Nanobody substitutions against L-rhamnose mutarotase

Target, L-rhamnose mutarotase: MTQTRERVCFLLSLRPDRIEDYLAAHATVWPEMLAALREAGWTNYSLFLRPEDGLVVGYLETPDFAAAQAAMAASEVDARWQATMAQYFQPGARPGDGMHRLTEYFHLD

Starting nanobody, numbered sequentially along the chain: EVQLVESGGGLVQPGGSLTLSCAASGFTFSLSIMAWYRQAPGKKRELVAAINTKGSALYMDSVKGRFTISRDNAKNSVYLQMNSLRAEDTAVYYCARLLGFLGGFVSWGQGTLVTVSS

Predicted structure:
């Protein structure tokens, strides 16, 4: 293990009344979007849902999360994807911030 | 804390122009896709325009050629220049921060009202 990889975990809050539509959108993720994620260095990316309240836990690994974010933010396909996903998220549930990155406090290889 | 503060809304006659501004803080603005959405009474909130970190923009069909989104990374600001305004453009306009994750995420501002009326 000579290559350092960041482990990133974050939370999102969905609109509870849109959970089914949100899941349906992820059943057919655009191949172009998946390719962009891979090229940006996103690996082992999983999304977990708590259906009672729409909490999403995201987990990914990447060599450099800042570089991975910059690559996605420069992508035209990601802008289209994010624009379609906005409808599923509650405005004002956390004013101005719906993503909360968690701190890793334990890890076992 | 993420803050998005819209300004520049108001009353304007059909055919007129307005510039909306959004001042952003509390996040790395240069790494964010920024967008303007609008919500007319009784309608769902809809995308108006979005701009990525390289300045590439996308627009809804009904505003293409009339509206221009731009960003100034030095001022942490995004703008919407609205020309040739029509009554159907009447809405509350919201600045939005979009994150480049598959799961999707948006942070919203409080909105600024644009009324196009004779």
């Amino acid at each position: 293990m000579t290559q350092t990889r960041e482990r990133v975990c974050f939370l999102l809050s969905l609109r509870p009344d849109r959970i089914e539509d949100y899941l349906a959108a992820h059943a057919t993720v655009w191949p172009e979007m998946l390719a962009a994620l891979r090229e940006a260095g996103w690996t082992n990316y999983s999304l977990f849902l708590r259906p009672e309240d729409g909490l999403v836990v995201g987990y990914l690994e990447t060599p450099d999360f800042a570089a991975a974010q910059a690559a996605m933010a420069a992508s035209e396909v990601d802008a289209r994807w994010q624009a379609t996903m906005a409808q599923y998220f509650q405005p004002g549930a956390r004013p101005g911030d719906g993503m909360h990155r968690l701190t890793e406090y334990f890890h076992l290889d | 804390e993420v803050q998005l503060v819209e300004s520049g809304g108001g009353l304007v006659q059909p055919g007129g122009s307005l510039t909306l501004s959004c001042a952003a803080s509390g996040f790395t603005f240069s790494l964010s896709i920024m967008a303007w959405y609008r919500q007319a009474p009784g309608k769902k909130r809809e995308l108006v325009a979005a701009i990525n970190t390289k300045g590439s923009a996308l627009y809804m069909d009904s505003v293409k050629g009339r509206f221009t989104i731009s960003r100034d990374n030095a001022k942490n600001s995004v703008y919407l220049q609205m020309n040739s305004l029509r009554a159907e453009d009447t809405a509350v306009y919201y600045c939005a921060r979009l994150l480049g994750f598959l799961g999707g995420f948006v942070s919203w501002g409080q909105g600024t009202l644009v009324t196009v009326s004779s």

All structures and binding outcomes here were computational predictions, and none was measured.

1. Model output for G to Y at position 100: greatly impaired binding. In the starting binder, this CDR3 glycine only grazed target D78 and Q82. The mutant could not be placed reliably on the target, which suggested that the loop, with its neighbouring residues as they stood, could not accommodate the ring. G100 stayed.

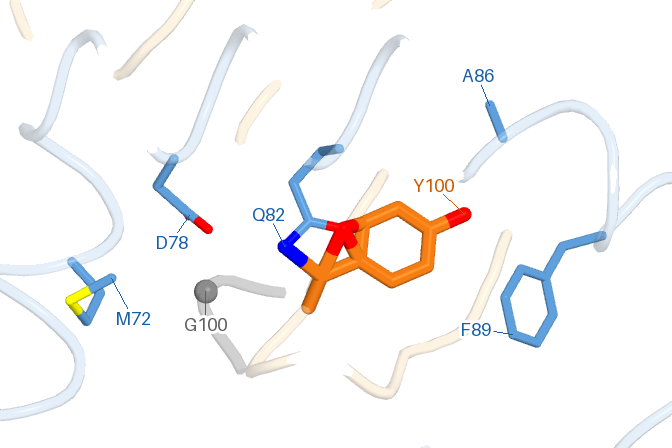
G to Y at position 100, with the old residue gray, the new one orange, and target residues including D78 and Q82 blue. Dashes in these pictures mark polar contacts in a single prediction; the text follows the consensus of the predictions, so the two can differ.

2. Bearing N to T at position 52, the binder was predicted to bind more strongly. In CDR2, N52 had rested against target A74 and hydrogen-bonded to its backbone, whereas T52 kept only the packing. A compact, branched side chain may have suited this small helix residue well enough to outweigh the lost bond. This mutant became the current lead.

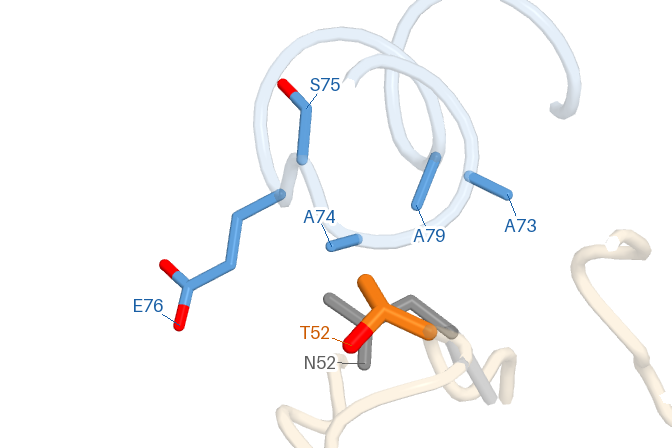
N to T at position 52, beside target A73, A74 and E76.

3. Once L to A at position 99 and G to Y at position 100 were introduced, the modelled interaction weakened. Binder residue 99 made little contact in either form. Y100 reached target Q69, M72 and A73, while binder F101 lost its packing against Q69, so the adjacent rings may have competed for one surface. Neither substitution was kept.

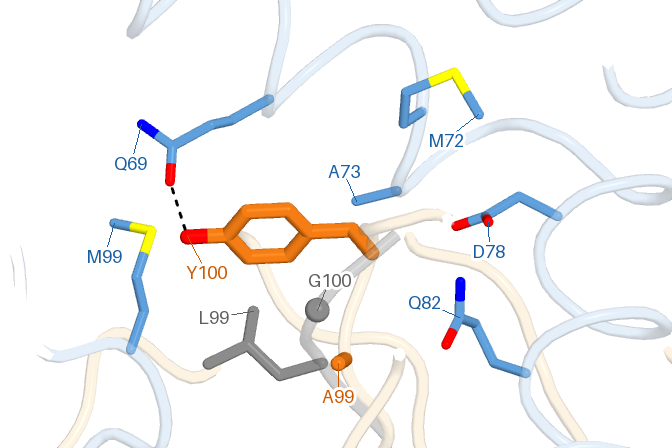
L to A at position 99 and G to Y at position 100 near target Q69, M72 and Q82, with the old binder laid onto the new pose.

4. Swapping in K to F at position 54 and G to W at position 103 left a far weaker predicted binder, with no dependable placement. In the current lead, K54 lay against target A74, and the G103 backbone hydrogen-bonded to target Y22. Tryptophan plausibly obstructed that close approach, although its effect was not isolated. Both were discarded.

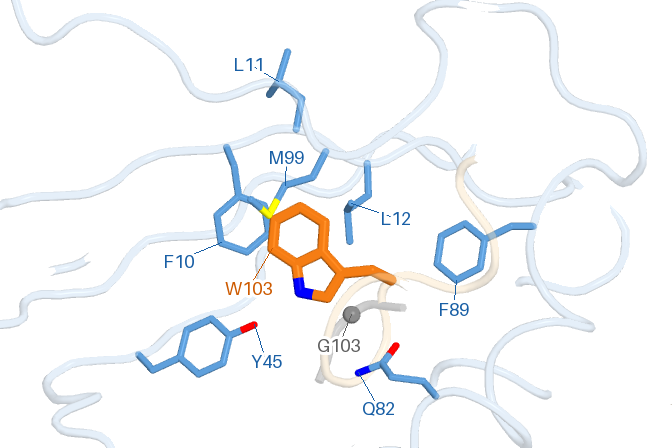
G to W at position 103 near target F10, L12 and Y45, with the mutant laid onto the earlier design's pose.

5. I called F to W at position 105 with V to W at position 106 a loser for predicted binding. W105 traded target D97 for L12 and M99, and W106 added target F89 to its A86 contact. Elsewhere, binder Y37 lost its hydrogen bond to the target A83 backbone, and binder F101 left target Q69. The larger rings apparently gained local packing at the expense of the overall fit, and the current lead stood.

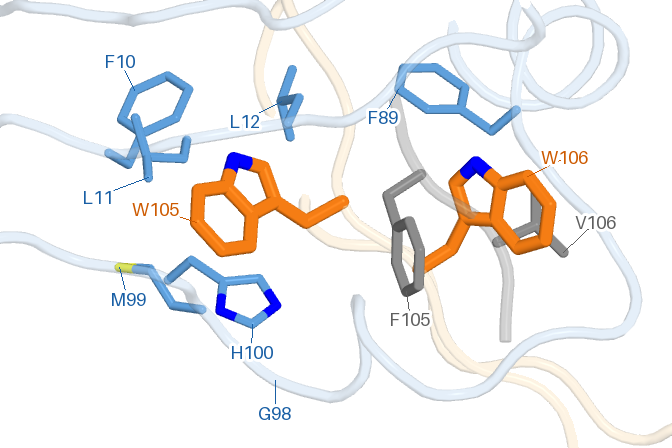
F to W at position 105 and V to W at position 106, near target L12, F89 and M99.

6. Model output for L to A at position 99 with F to T at position 101: improved binding. A99 gained a backbone hydrogen bond to target Q82. T101 gave up the ring's contacts with target Q69 and M72 and a backbone bond to W81, but kept W42 and Q82 and added a hydrogen bond to D78. Smaller side chains may have let CDR3 settle against these polar partners, though neither substitution could be credited alone. Both were carried forward.

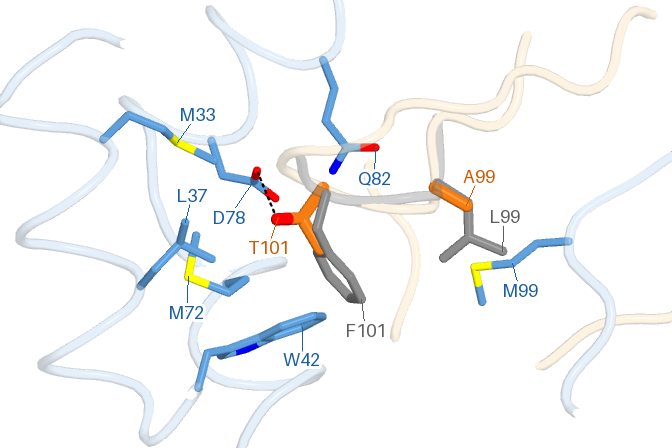
L to A at position 99 and F to T at position 101, near target W42, D78 and Q82.

7. Bearing S to L at position 32 and S to N at position 56, the binder was predicted to bind far less strongly. CDR1 residue 32 still only brushed target A73, and N56 in CDR2 preserved serine's hydrogen bond and packing with target E76. Binder Y37 lost its bond to target A83, but CDR3 gained contacts with target F10, Y45 and M99. These changes did not explain so large a drop. The pair was rejected.

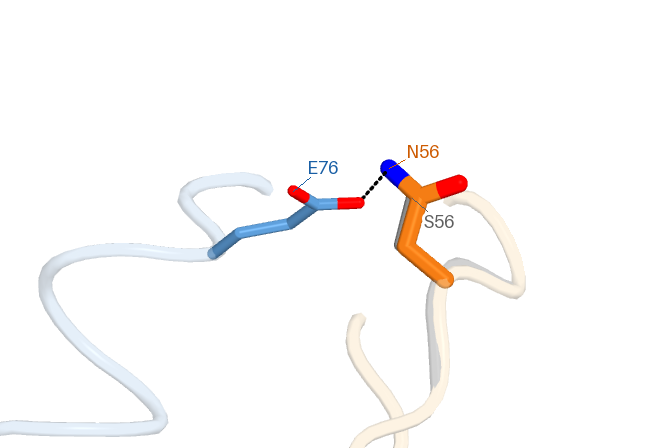
S to N at position 56, beside target E76.

8. Once I to Y at position 33 and L to I at position 58 were introduced, the computed interaction weakened sharply, and no trustworthy complex emerged. Binder I33 had fitted against target A73, D78 and A79, and binder L58 against A79 and R80. Tyrosine may have been too large for that helical surface, or isoleucine wrongly branched for it. I33 and L58 were retained.

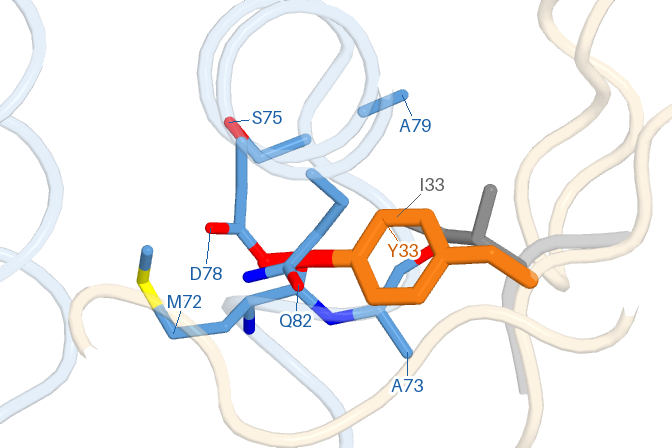
I to Y at position 33, near target A73, D78 and A79.

9. Swapping in G to Y at position 100 and F to G at position 105 gave a stronger predicted binder. Y100 now packed against target F10 and M99 and made a backbone hydrogen bond to target Y45, as did binder G103. G105 gave up phenylalanine's contact with target G98. Unlike in mutants 1 and 3, tyrosine entered a loop without rings at 101 and 105, which probably gave it room to reach this hydrophobic patch. The pair joined the current lead.

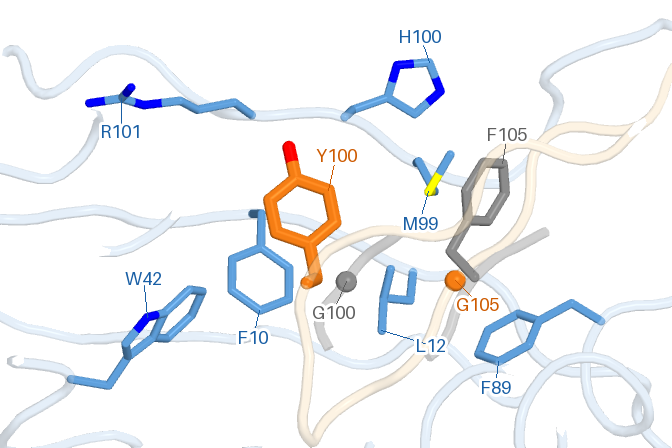
G to Y at position 100 and F to G at position 105, near target F10, L12 and M99.

10. I called T to S at position 53 with S to I at position 56 roughly neutral for predicted binding. S53 preserved threonine's contacts with target A73 and added a hydrogen bond to the A74 backbone. I56 still leaned on target E76 but had no hydroxyl to bond with it. The gain and loss may have cancelled, or both may have mattered little. The current lead was unchanged.

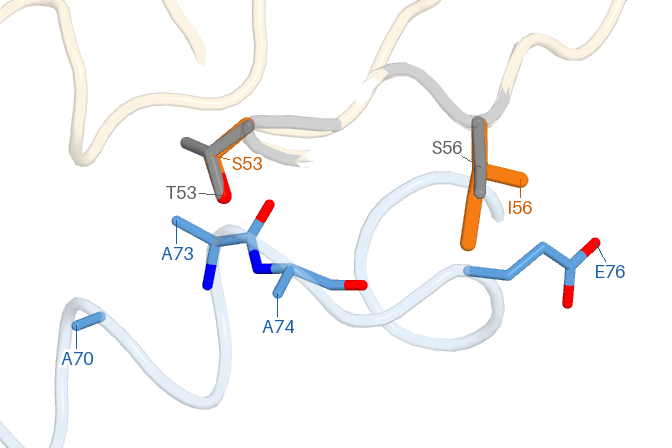
T to S at position 53 and S to I at position 56, near target A73, A74 and E76.

11. Model output for T to N at position 52 with Y to F at position 100: severely impaired binding. N52 regained its bond to the target A74 backbone but reversed the favorable substitution of mutant 2. F100 lost target F10 and the backbone bond to Y45, lying instead against W42, F65, Q69 and M72 while keeping M99. Tyrosine's hydroxyl may therefore have helped determine where the ring sat, though the two effects could not be separated. Neither substitution was adopted.

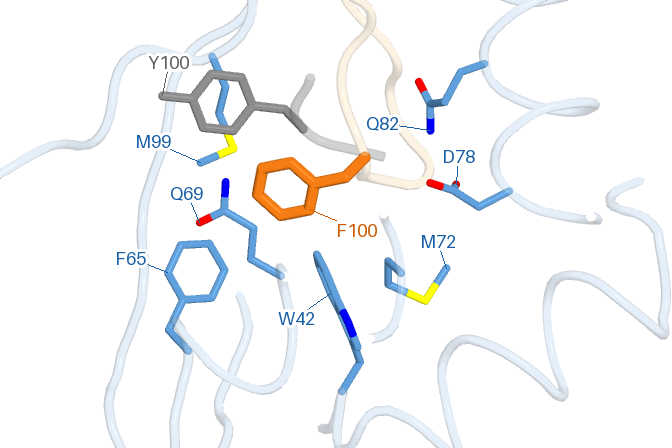
Y to F at position 100 near target W42, F65 and M72, with the old binder laid onto the new pose.

12. Bearing Y to D at position 100, the binder was expected to bind much less strongly. D100 hydrogen-bonded to target Q69 but lost tyrosine's contacts with F10, M99 and Y45. Binder A99 also lost its backbone bond to target Q82. A short, charged side chain seemed unable to replace the ring on that hydrophobic patch, so Y100 stayed.

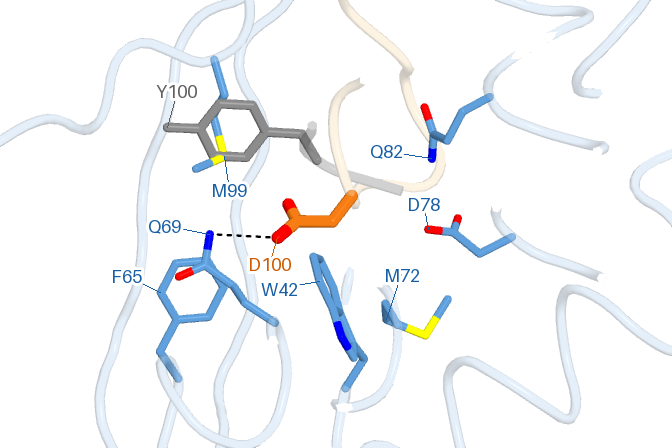
Y to D at position 100, near target Q69, Q82 and M99.

13. Once L to W at position 58 was introduced, the predicted interaction weakened. Leucine had packed against target A79 and R80, whereas tryptophan found no consistent partner. Binder L98 picked up target A83, evidently without making up the loss. The rigid indole probably fitted this spot less well than the smaller aliphatic chain, and L58 was kept.

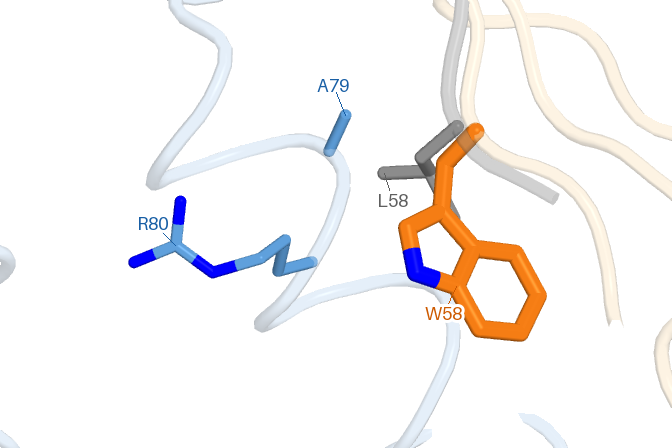
L to W at position 58, beside target A79 and R80.

14. Swapping in A to K at position 99 left a weaker binder in the model. K99 retained the backbone bond to target Q82 and the packing against target M99, and binder T52 gained a contact with target E76. The contacts did not account for the decline, although partly burying a charge could have been costly. A99 remained.

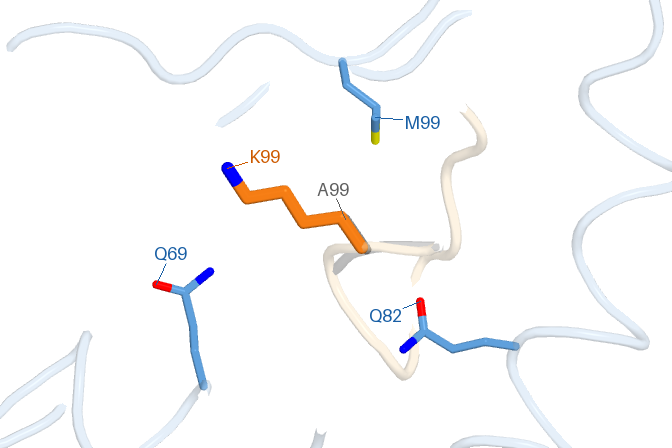
A to K at position 99, near target Q69, Q82 and M99.

15. I called L to F at position 31 with T to K at position 101 a heavy loser for predicted binding. No reliable bound arrangement was found. Binder L31 had touched target A70, while T101 had nestled among target L37, W42, M72 and D78, with backbone bonds to W81 and Q82. A long, charged lysine plausibly did not fit that largely hydrophobic site, though F31 could also have contributed. Both were dropped.

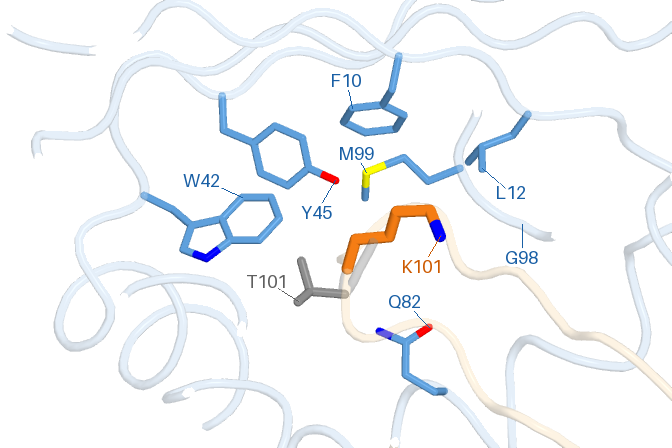
T to K at position 101, with target residues including W42, Y45 and Q82.

16. Model output for G to D at position 104 with G to T at position 105: greatly impaired binding. Both glycines had only skimmed the target, near L12, Q82 and F89. With their replacements the binder shifted, Y100 lost target F10 and Y45, and framework K44 came close to the likewise positive target R18. One or both glycines probably supplied clearance or backbone flexibility that seated the loop, and both were retained.

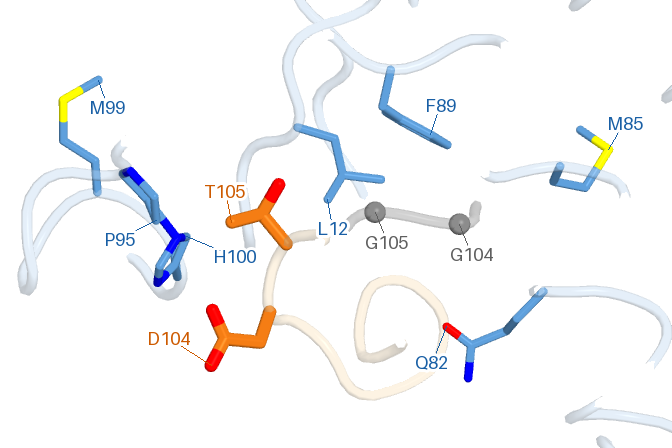
G to D at position 104 and G to T at position 105, near target L12, Q82 and F89.

The best design was mutant 9, predicted to bind far better than the start and with a confidently modelled interface. It carried N to T at position 52, L to A at position 99, G to Y at position 100, F to T at position 101 and F to G at position 105.

Final sequence: EVQLVESGGGLVQPGGSLTLSCAASGFTFSLSIMAWYRQAPGKKRELVAAITTKGSALYMDSVKGRFTISRDNAKNSVYLQMNSLRAEDTAVYYCARLAYTLGGGVSWGQGTLVTVSS

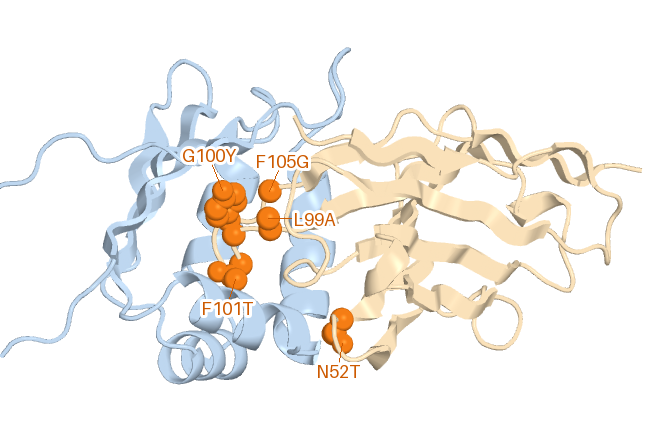
The final complex, with the target pale blue, the binder pale orange and side chains that differ from the start as orange spheres.

Against this target, the predictions favored a CDR3 with one aromatic anchor among mostly small residues. Binder Y100 covered target F10 and M99, flanked by compact, uncharged A99 and T101, while binder L102 packed among target H26, V29, L37, Y45 and W81. The backbone of binder residues 99 to 103 hydrogen-bonded to target Y22, H26, Y45, W81 and Q82, and glycines at 103 to 105 appeared to allow that fit.

Along the target surface from A70 to R80, the predictions favored aliphatic binder residues L31, I33 and L58 and small hydroxyl-bearing residues at 52 and 53. Binder S56 bonded to target E76, although isoleucine was tolerated there alongside S53. Binder Y37, V106 and W108 completed the interface around target A86.

The models disfavored aspartate at 100, lysine at 99, tryptophan at 58, and tyrosine at 100 while rings still occupied 101 and 105. Paired substitutions argued, less directly, against added bulk at 33, 103 and 106 and against charge at 101 and 104.